This talk concerns an antibody Fv against an antibiotic biosynthesis monooxygenase from an unclassified Mycobacterium. Every structure and every outcome here is computed, not measured: plausible, but unverified.

Target sequence: MPVTVLLELRFKPDAVSQGRELMQRTLQVTRGFEGNLRTDVLIDQDDEAHWIVYEEWATVEHDEAYRAFRAGEGKVTELPPLLAAPPAKTRYETADV

Starting design, HC then LC: VH: QVQLVQSGAEVKKPGSSVKVSCKASGGTFKDLDISWVRQAPGQGLEWMGWIWSYFGDSNYAQKFQGRVIITADESSNTAYMELNSLKSEDTAVYYCAKLLSPGGGSSSSSSSSGFDIWGQGTMVTVSS VL: DIVLTQTPLSLPVSLGDQASISCRSSQSLVDSRGNNYLHWYLQKPGQSPKLLIYKASNRLSGVPDRFSGSGSGTDFTLKISRVEAEDLGVYFCSQTFDLLHITFGAGTKLELK

A model of the two together, with the target as the first chain:
């Protein structure tokens, strides 16, 4: 069953340009990962440093496998220094409303 | 209201290890971005490291690199800090803490702030 | 690492006094939008630290208005306009400008004369 993941990123204002370049490379890998159905970057219209990375995964297991990759071989060690706050992740299911 | 509840006090011998747990309870707690901070008796606060749930990645203060392991178990809403090769100078109260979440119920919340949620602390005593 | 230097290390007061505590950073904690990543805590005996002021000057909800924070960049001040008994304890500043190496000041003990 597909799941949606929202990843909230808050960059330091001085690091937005650097963050964009890093995330372009990072999300190329994400979009090619098994089970990734969609990955979009949504930028807050009132704050260019506030991003939501919108991800759709074919199953919870695919999301968990991707996260395990990022905890190990796929660590994005360049990202934490650019952030003004820890990333926040929430997993959702789609509702018929 | 989210609360962090830590495991109980421990007495350890030099050279052994300790693993302190930190369980999130109450309210909605969707991630375990937990820092660990220690305080030796009569001393100041010392940040040890944290885990970032999206990455499952831990970042440690250099002083503790190689001796500390910080993990999280989402199914139990519990974070863990393990400190290996204990020495007498590791005698301290160990706290888990969470940074103030941006946008969590406040329209003016922005980026990183201070630690607004702290566990009660776990006393770890290292003696022969 | 970013070093935070608090002065004084001990501040004896009488109840009702004003109190002023300084925190100086080895490097700037302000970003290009004016956010200062400097925070103040009170730790009462036998308790966990409690956040009072975040980002230099913002009081956390429930913190009395006798507490105020000021400063920018490298120099920061916490003021208490009228010290009450419940304000006694150790005050720490902390920075989150470097999320890889969060650091604390050594603390200032606010105590009765």
């Amino acid at each position: 069953m597909p799941v949606t993941v929202l990843l909230e990123l808050r960059f330091k204002p001085d690091a937005v340009s650097q963050g964009r370049e890093l995330m372009q490379r990072t999300l190329q890998v994400t979009r090619g990962f098994e089970g990734n159905l969609r990955t979009d970057v949504l930028i807050d219209q009132d704050d260019e440093a506030h991003w939501i990375v919108y991800e759709e995964w074919a199953t919870v297991e695919h999301d968990e496998a991707y996260r395990a990759f990022r905890a190990g071989e796929g660590k994005v060690t360049e990202l934490p220094p650019l952030l003004a706050a820890p990333p926040a992740k929430t997993r959702y299911e789609t509702a018929d409303v | 209201q989210v609360q962090l509840v830590q495991s109980g006090a421990e007495v350890k011998k030099p050279g052994s290890s300790v693993k302190v747990s930190c369980k999130a309870s109450g309210g909605t707690f969707k991630d375990l971005d937990i820092s660990w901070v220690r305080q030796a008796p009569g001393q100041g606060l010392e940040w040890m490291g944290w885990i970032w749930s999206y990455f499952g990645d831990s970042n440690y203060a250099q002083k503790f690199q190689g001796r500390v392991i910080i993990t999280a178990d989402e199914s139990s809403n519990t974070a863990y800090m393990e400190l290996n090769s204990l020495k007498s100078e590791d005698t301290a109260v160990y706290y888990c803490a969470k940074l103030l979440s941006p946008g969590g119920g406040s329209s003016s919340s922005s980026s990183s702030s201070g630690f607004d949620i702290w566990g009660q602390g776990t006393m770890v005593t290292v003696s022969s | 690492d970013i070093v935070l230097t608090q002065t004084p290390l001990s501040l004896p007061v009488s109840l009702g006094d004003q109190a002023s505590i300084s925190c100086r950073s080895s490097q700037s904690l302000v970003d290009s939008r004016g956010n200062n990543y400097l925070h103040w805590y009170l730790q009462k005996p036998g308790q966990s630290p409690k956040l009072l002021i975040y980002k230099a000057s913002n009081r956390l909800s429930g913190v009395p208005d006798r507490f105020s924070g000021s400063g920018s960049g490298t120099d920061f001040t916490l003021k208490i306009s009228r010290v009450e008994a419940e304000d006694l304890g150790v005050y720490f500043c902390s920075q989150t400008f470097d999320l890889l190496h969060i650091t604390f000041g050594a603390g200032t003990k606010l105590e009765l004369k």

Residues are numbered sequentially along each chain. HC and LC mark the antibody chains; other residues named are the target's.

In the starting model, HC covers a greasy ridge. W50, W52 and F55 in CDR-H2 lie against P80, L79, L83, P86 and P87, and CDR-H3 runs along A84 and A85. Charged pairs sit at the rim: HC D57 with K75, HC E74 with R67, LC R33 with D47. LC L99 and L100 close over P80 to A85.

Each round tests replacements on the reference, the best design so far. Try to guess each result before hearing it.

## Round 1

The replacements are HC D33A + LC S32A + LC L99D. HC D33, in CDR-H1, touches P86; LC S32, in CDR-L1, hydrogen-bonds D14; LC L99, in CDR-L3, nestles against L83, A84 and A85.

We evaluate binding for this trio, which is predicted to hurt it badly. The reference stays. The model settles on no reliable pose, so there are no new contacts to read. A likely contributor is L99D, which puts a charge where the target offers mostly nonpolar surface.

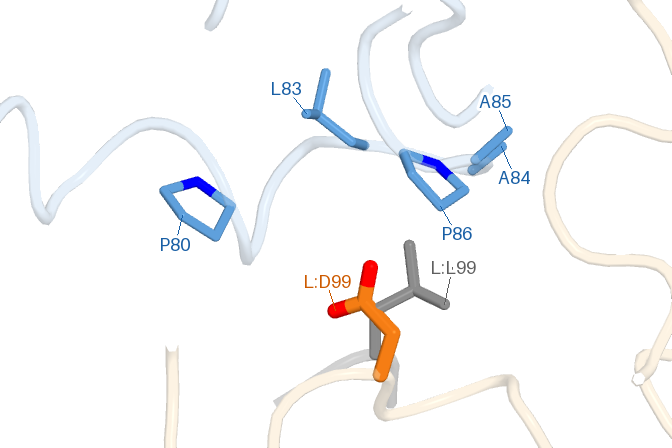
Old side chain gray, new one orange, target blue: LC L99D, laid onto the earlier pose, near L83, A84 and A85. These views use one predicted model apiece and draw its polar contacts as dashes; only those that persist from model to model count as bonds in the text.

## Round 2

Now HC D33G + HC S110D. D33 still touches P86, while S110, in CDR-H3, only grazes R10.

If these were made, binding would probably be about the same, and the reference stays. G33 has no lasting contact, and D110 still only grazes R10. HC Y54 gains a hydrogen bond to R67, but HC E74 loses its salt bridge there. Perhaps gains and losses cancel.

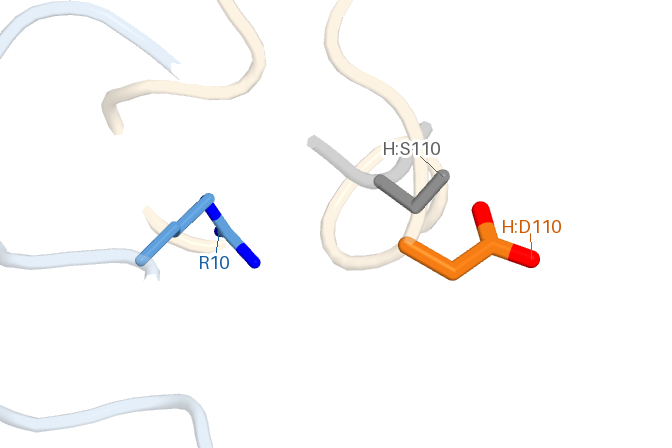
HC S110D beside target residue R10.

## Round 3

HC D33I + HC S110D + HC S112E. The new position, S112 in CDR-H3, pairs backbone to backbone with A84 and rests on A85.

We score the variant; the predicted verdict is detrimental, and the reference stands. Again no trustworthy pose emerges. One inference is that E112 brings bulk and charge to a spot beside two small alanines, though the three replacements can't be separated.

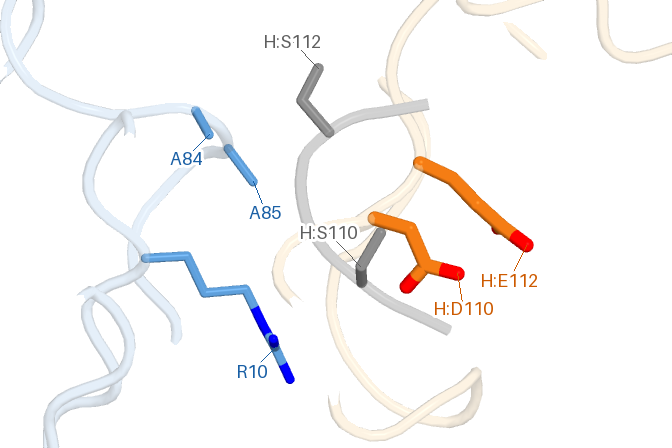
HC S112E and HC S110D, with target residues R10, A84 and A85.

## Round 4

HC Y54W + LC L99F. Y54, in CDR-H2, touches L7, Y66 and K89 and hydrogen-bonds E55. LC L99 covers L83, A84 and A85.

Entry: variant. Change: Y54W with L99F. Predicted verdict: destabilizing, so the reference is kept. W54 holds L7 but swaps its other partners for L79 and P87. F99 keeps its contacts and adds P86. Meanwhile HC S112 loses its backbone pairing with A84. The added bulk may be disturbing CDR-H3.

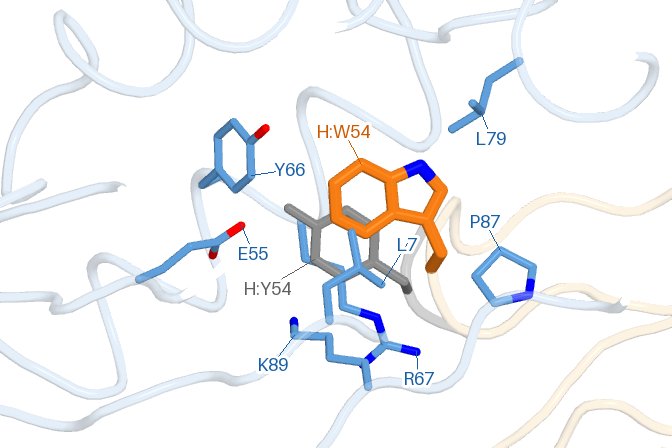
HC Y54W among target residues L7, E55, Y66, L79, P87 and K89.

## Round 5

HC Y54Q + HC G56W. Y54 has the contacts just described; its neighbor G56 merely skims R67 and A71.

We evaluate binding for the pair, which is predicted neither to help nor to hurt appreciably. The reference stays. Q54 touches K89 and its backbone hydrogen-bonds R67; W56 still only skims. HC F55 loses its backbone pairing with A71 and its contact with L79. The contacts don't explain why the result is so even.

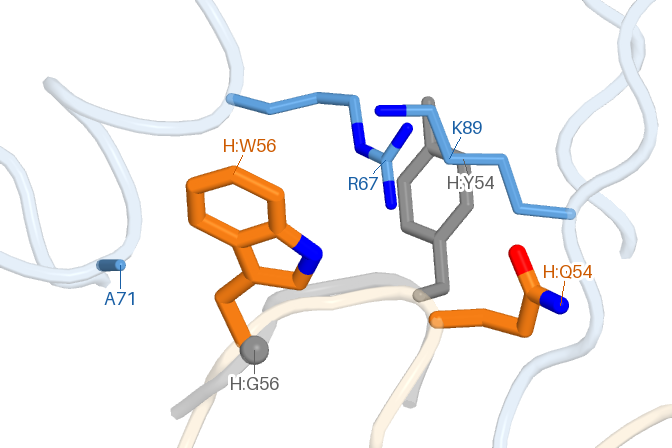
HC Y54Q and HC G56W near target residues R67, A71 and K89, with the old binder laid onto the new pose.

## Round 6

HC G56Q + HC P102L. G56 skims R67 and A71; P102, in CDR-H3, lies against R10 and A85.

If these were made, binding would probably be nearly untouched, so the reference holds. Q56 grazes A71, L102 finds no steady partner, and F55 again loses its backbone pairing with A71. On contacts alone one might expect a loss; the model doesn't show why there is none.

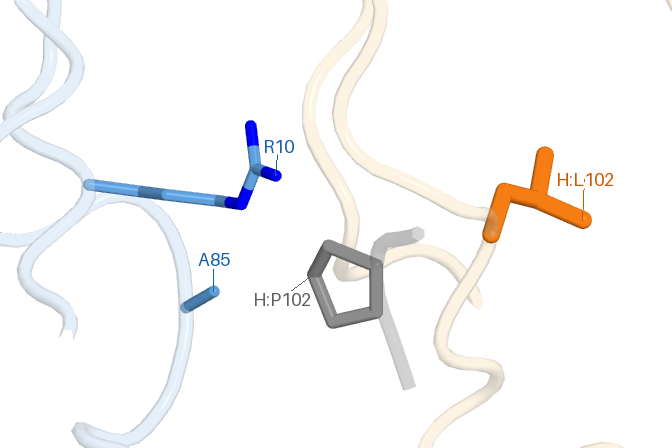
HC P102L beside target residues R10 and A85.

## Round 7

HC D57M + HC S58T + HC S113A. D57, in CDR-H2, forms a salt bridge with K75. S58 and S113 have no steady target contact.

We score the variant; the predicted verdict is beneficial, and it becomes the reference. M57 gives up the salt bridge but touches K75, V76 and P80, while T58 and A113 remain without contacts. A flexible, uncharged side chain plausibly suits V76 and P80 better, though the other two replacements came along.

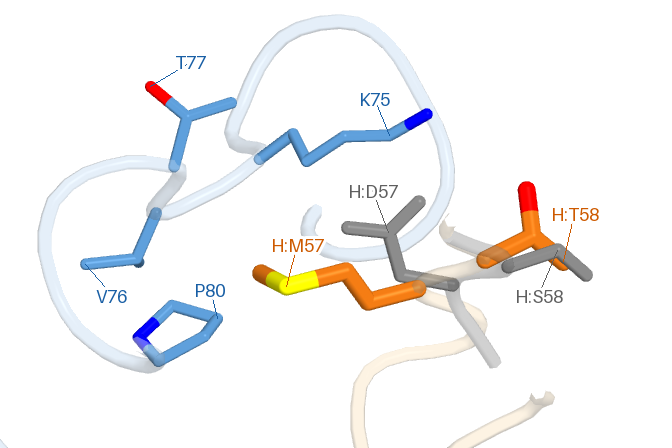
HC D57M and HC S58T, with target residues K75, V76, T77 and P80.

## Round 8

HC Y54H + HC L99G + LC S32N. In this reference, Y54 touches L7, R67 and K89. HC L99, in CDR-H3, meets P86, and LC S32 hydrogen-bonds D14.

Entry: variant. Change: Y54H, L99G and S32N. Predicted verdict: destabilizing; the reference is unchanged. H54 loses R67, G99 touches nothing, and N32 contacts D14 without the hydrogen bond. LC R33 gains a salt bridge with E48, evidently not enough. Glycine has no side chain to cover P86, which may be part of the cost.

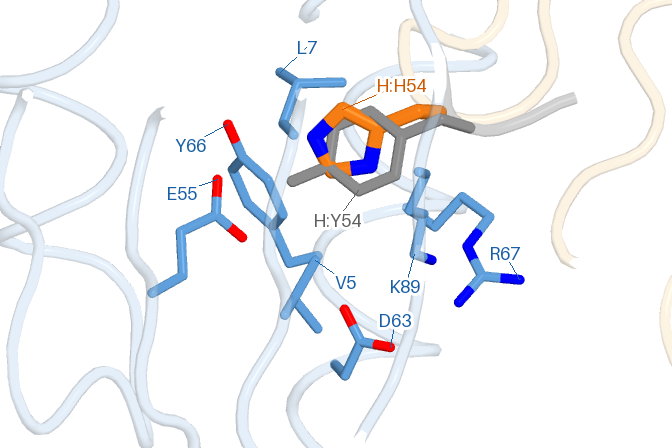
HC Y54H near target residues L7, R67 and K89.

## Round 9

LC R33S + LC Y37R, both in CDR-L1. R33 touches P13 and salt-bridges D47; Y37 rests on A84.

We evaluate binding for the pair, which is predicted to hurt it severely. The reference stays. S33 touches nothing, and R37's side chain hydrogen-bonds the backbone of A84. Around them, LC D31, S32 and F97 lose P13, D14 and K12. Trading an aromatic ring for a charge beside A84 may be a poor exchange, but the pair is not separated.

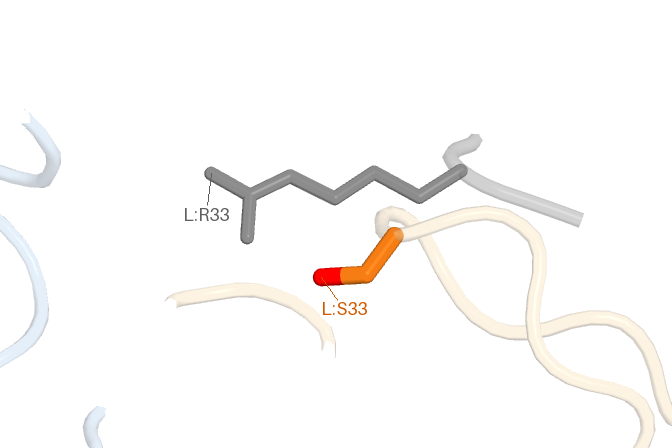
LC R33S, with the old binder laid onto the new pose and no target residue close enough to draw.

## Round 10

HC F55W + LC R33T. F55, in CDR-H2, reaches L7, R70, L79 and P87; LC R33 has P13 and D47.

If these were made, binding would probably be much the same, and the reference stays. W55 keeps R70 and L79, and T33 keeps P13 without the salt bridge. Position 55 remains aromatic, which may help explain the small effect.

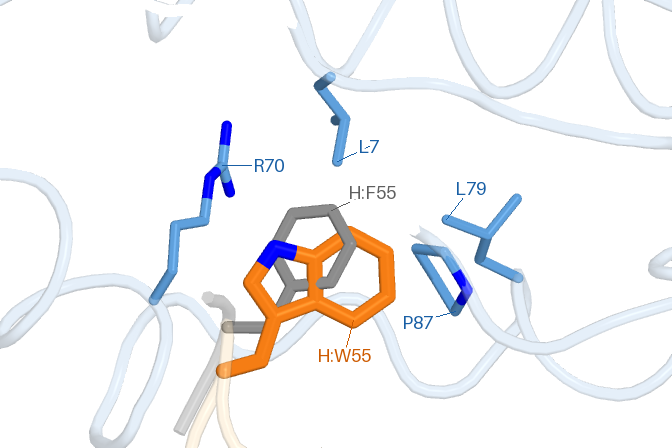
HC F55W among target residues L7, R70, L79 and P87.

## Round 11

HC D33N + LC R33N, the same number on two chains. HC D33 now only grazes P86 and P87; LC R33 still holds P13 and D47.

We score the variant; the predicted verdict is beneficial, and it is the new reference. HC N33 settles on P86, and its side chain hydrogen-bonds the backbone of P87. LC N33 keeps P13 but not the salt bridge. Asparagine is polar without a charge, which plausibly suits HC 33 beside prolines.

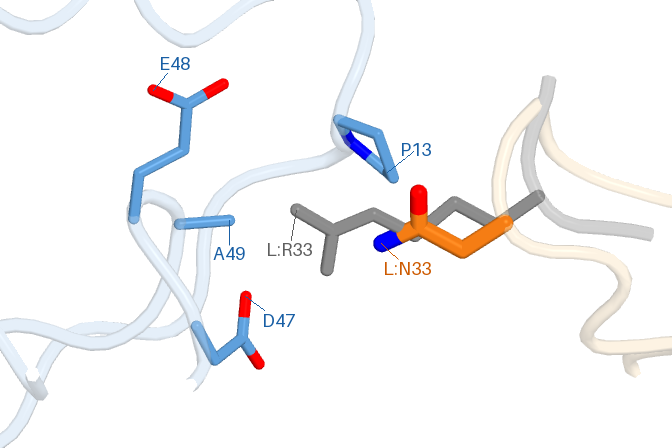
LC R33N near target residues P13, D47, E48 and A49.

## Round 12

HC P102I + HC S107I, both in CDR-H3. P102 currently grazes E8 and A88; S107 has no steady contact.

Entry: variant. Change: P102I with S107I. Predicted verdict: destabilizing, so the reference remains. I107 gains I52, I102 touches nothing, and HC M57 loses K75. These modest shifts don't clearly account for the result.

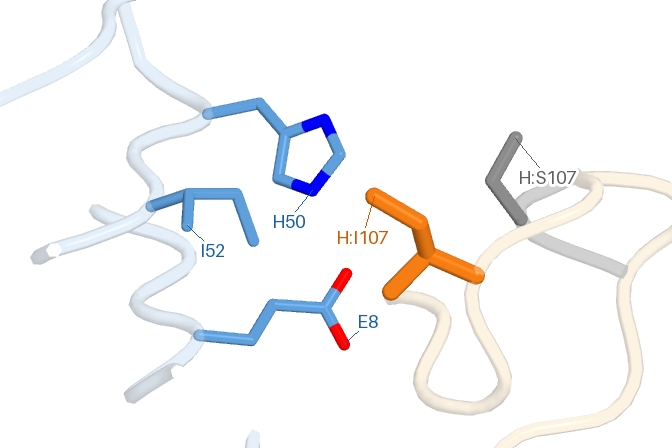
HC S107I near target residues E8, H50 and I52.

## Round 13

HC D31N + HC Y54A. D31, in CDR-H1, grazes A88 and K89; Y54 touches L7, R67 and K89.

We evaluate binding for the pair, which is predicted to help it. This becomes the reference. N31 rests on A88 and K89, its side chain hydrogen-bonding K89's backbone. A54 meets P87, and its own backbone hydrogen-bonds K89. HC F55 adds L9 and L83. Perhaps the small alanine lets the loop sit closer, though the two replacements share the credit.

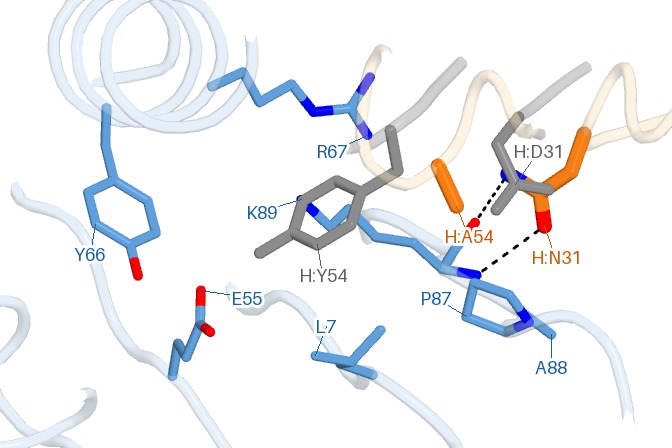
HC Y54A and HC D31N, with target residues L7, R67, P87, A88 and K89.

## Round 14

HC N33L + HC F55I + LC F97L. N33 has P86 and P87; F55 spans L7, L9, L79, L83 and P87; LC F97, in CDR-L3, hydrogen-bonds K12 through its backbone.

If these were made, binding would probably be severely compromised, so the reference stays. I55 keeps only P87, L33 loses the hydrogen bond to P87, and L97 retains its backbone bond. Isoleucine is smaller than phenylalanine and lacks its ring, so it likely covers less of the greasy pocket.

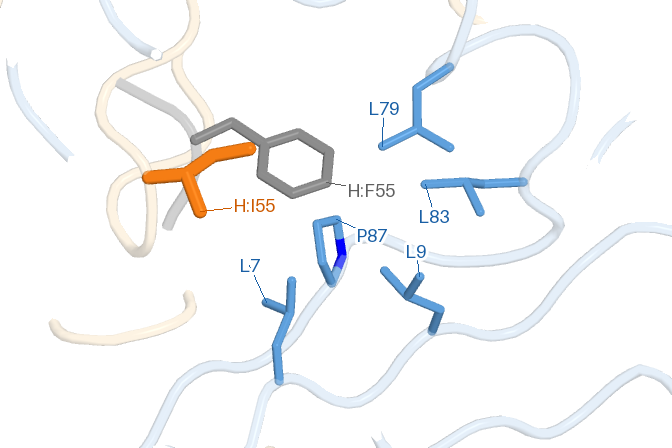
HC F55I among target residues L7, L9, L79, L83 and P87.

## Round 15

HC S112G + LC L99H + LC L100N. S112 pairs with A84 through backbone and side chain and touches A85. LC L99 covers A84 and A85; LC L100 covers P81.

We score the variant; the predicted verdict is strongly detrimental, and the reference holds. G112 keeps only the backbone pairing, H99 keeps only A85, and N100 still touches P81. More polar side chains probably suit this nonpolar patch less well.

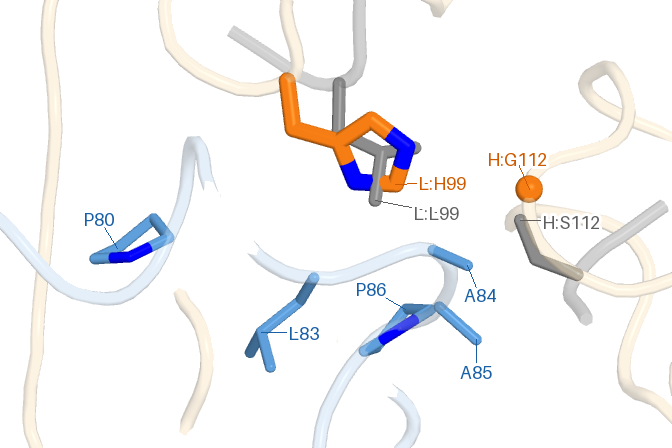
LC L99H and HC S112G near target residues L83, A84 and A85.

## Round 16

HC W52Y + HC F55L + HC S112T. W52, in CDR-H2, covers P80, P86 and P87; F55 and S112 are as before.

Entry: variant. Change: W52Y, F55L and S112T. Predicted verdict: strongly destabilizing; the reference stands. Y52 loses P80, L55 keeps just L79 and P87, and T112 keeps only its side-chain hydrogen bond to A84's backbone. Smaller side chains at 52 and 55 probably leave nonpolar surface uncovered.

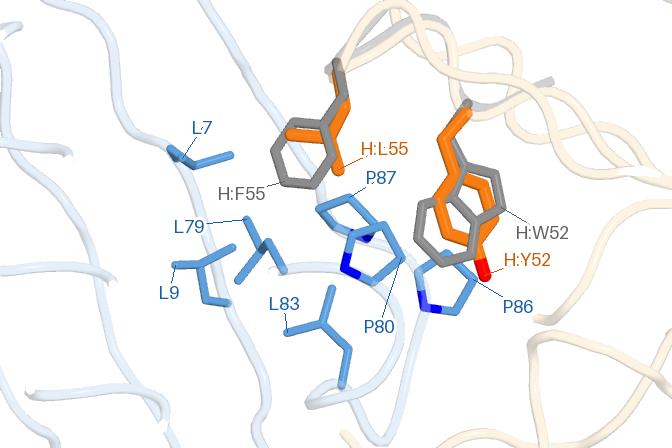
HC F55L and HC W52Y, with target residues L7, L9, L79, L83, P80, P86 and P87.

## Where we end up

The best design is the one from round 13, predicted to bind far better than the start. It carries HC D31N, D33N, Y54A, D57M, S58T and S113A, plus LC R33N.

Final design, HC then LC: VH: QVQLVQSGAEVKKPGSSVKVSCKASGGTFKNLNISWVRQAPGQGLEWMGWIWSAFGMTNYAQKFQGRVIITADESSNTAYMELNSLKSEDTAVYYCAKLLSPGGGSSSSSSSAGFDIWGQGTMVTVSS VL: DIVLTQTPLSLPVSLGDQASISCRSSQSLVDSNGNNYLHWYLQKPGQSPKLLIYKASNRLSGVPDRFSGSGSGTDFTLKISRVEAEDLGVYFCSQTFDLLHITFGAGTKLELK

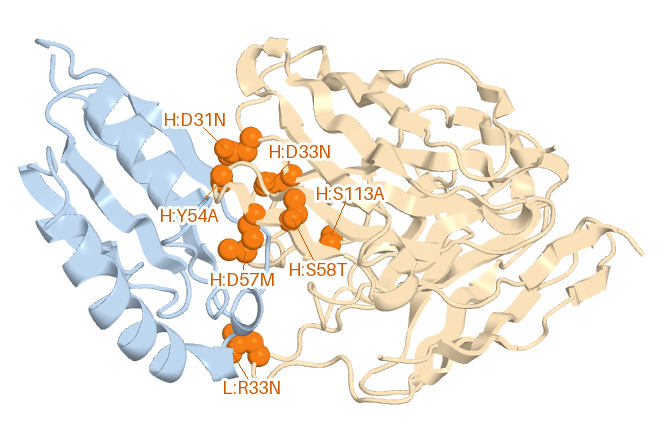
The whole final complex, target pale blue and binder pale orange, with side chains changed from the start as orange spheres.

## What this target wants

The predictions favor a broad nonpolar HC surface over the ridge from L79 to P87. At HC 55, keep an aromatic: tryptophan is tolerated, while isoleucine and leucine appear only in much weaker combinations. Keep tryptophan at HC 52, where tyrosine also falls in a poor group.

At the edges, uncharged groups do well. Methionine at HC 57 suits V76 and P80, and asparagine at HC 31 and 33 can hydrogen-bond the target's backbone. HC 54 does not need a large ring; alanine is in the best design, though it arrived with D31N.

HC 112 looks best as serine: glutamate, glycine and threonine all sit in losing sets. On LC, keep leucine at 99, since aspartate, phenylalanine and histidine all coincide with losses, and keep tyrosine at 37. LC 33 can apparently lose its salt bridge to D47, as threonine and asparagine show.

Avoid placing charge against the alanines and prolines, or shrinking the large HC side chains. Most of these lessons come from grouped replacements, so single changes would be the natural way to test them.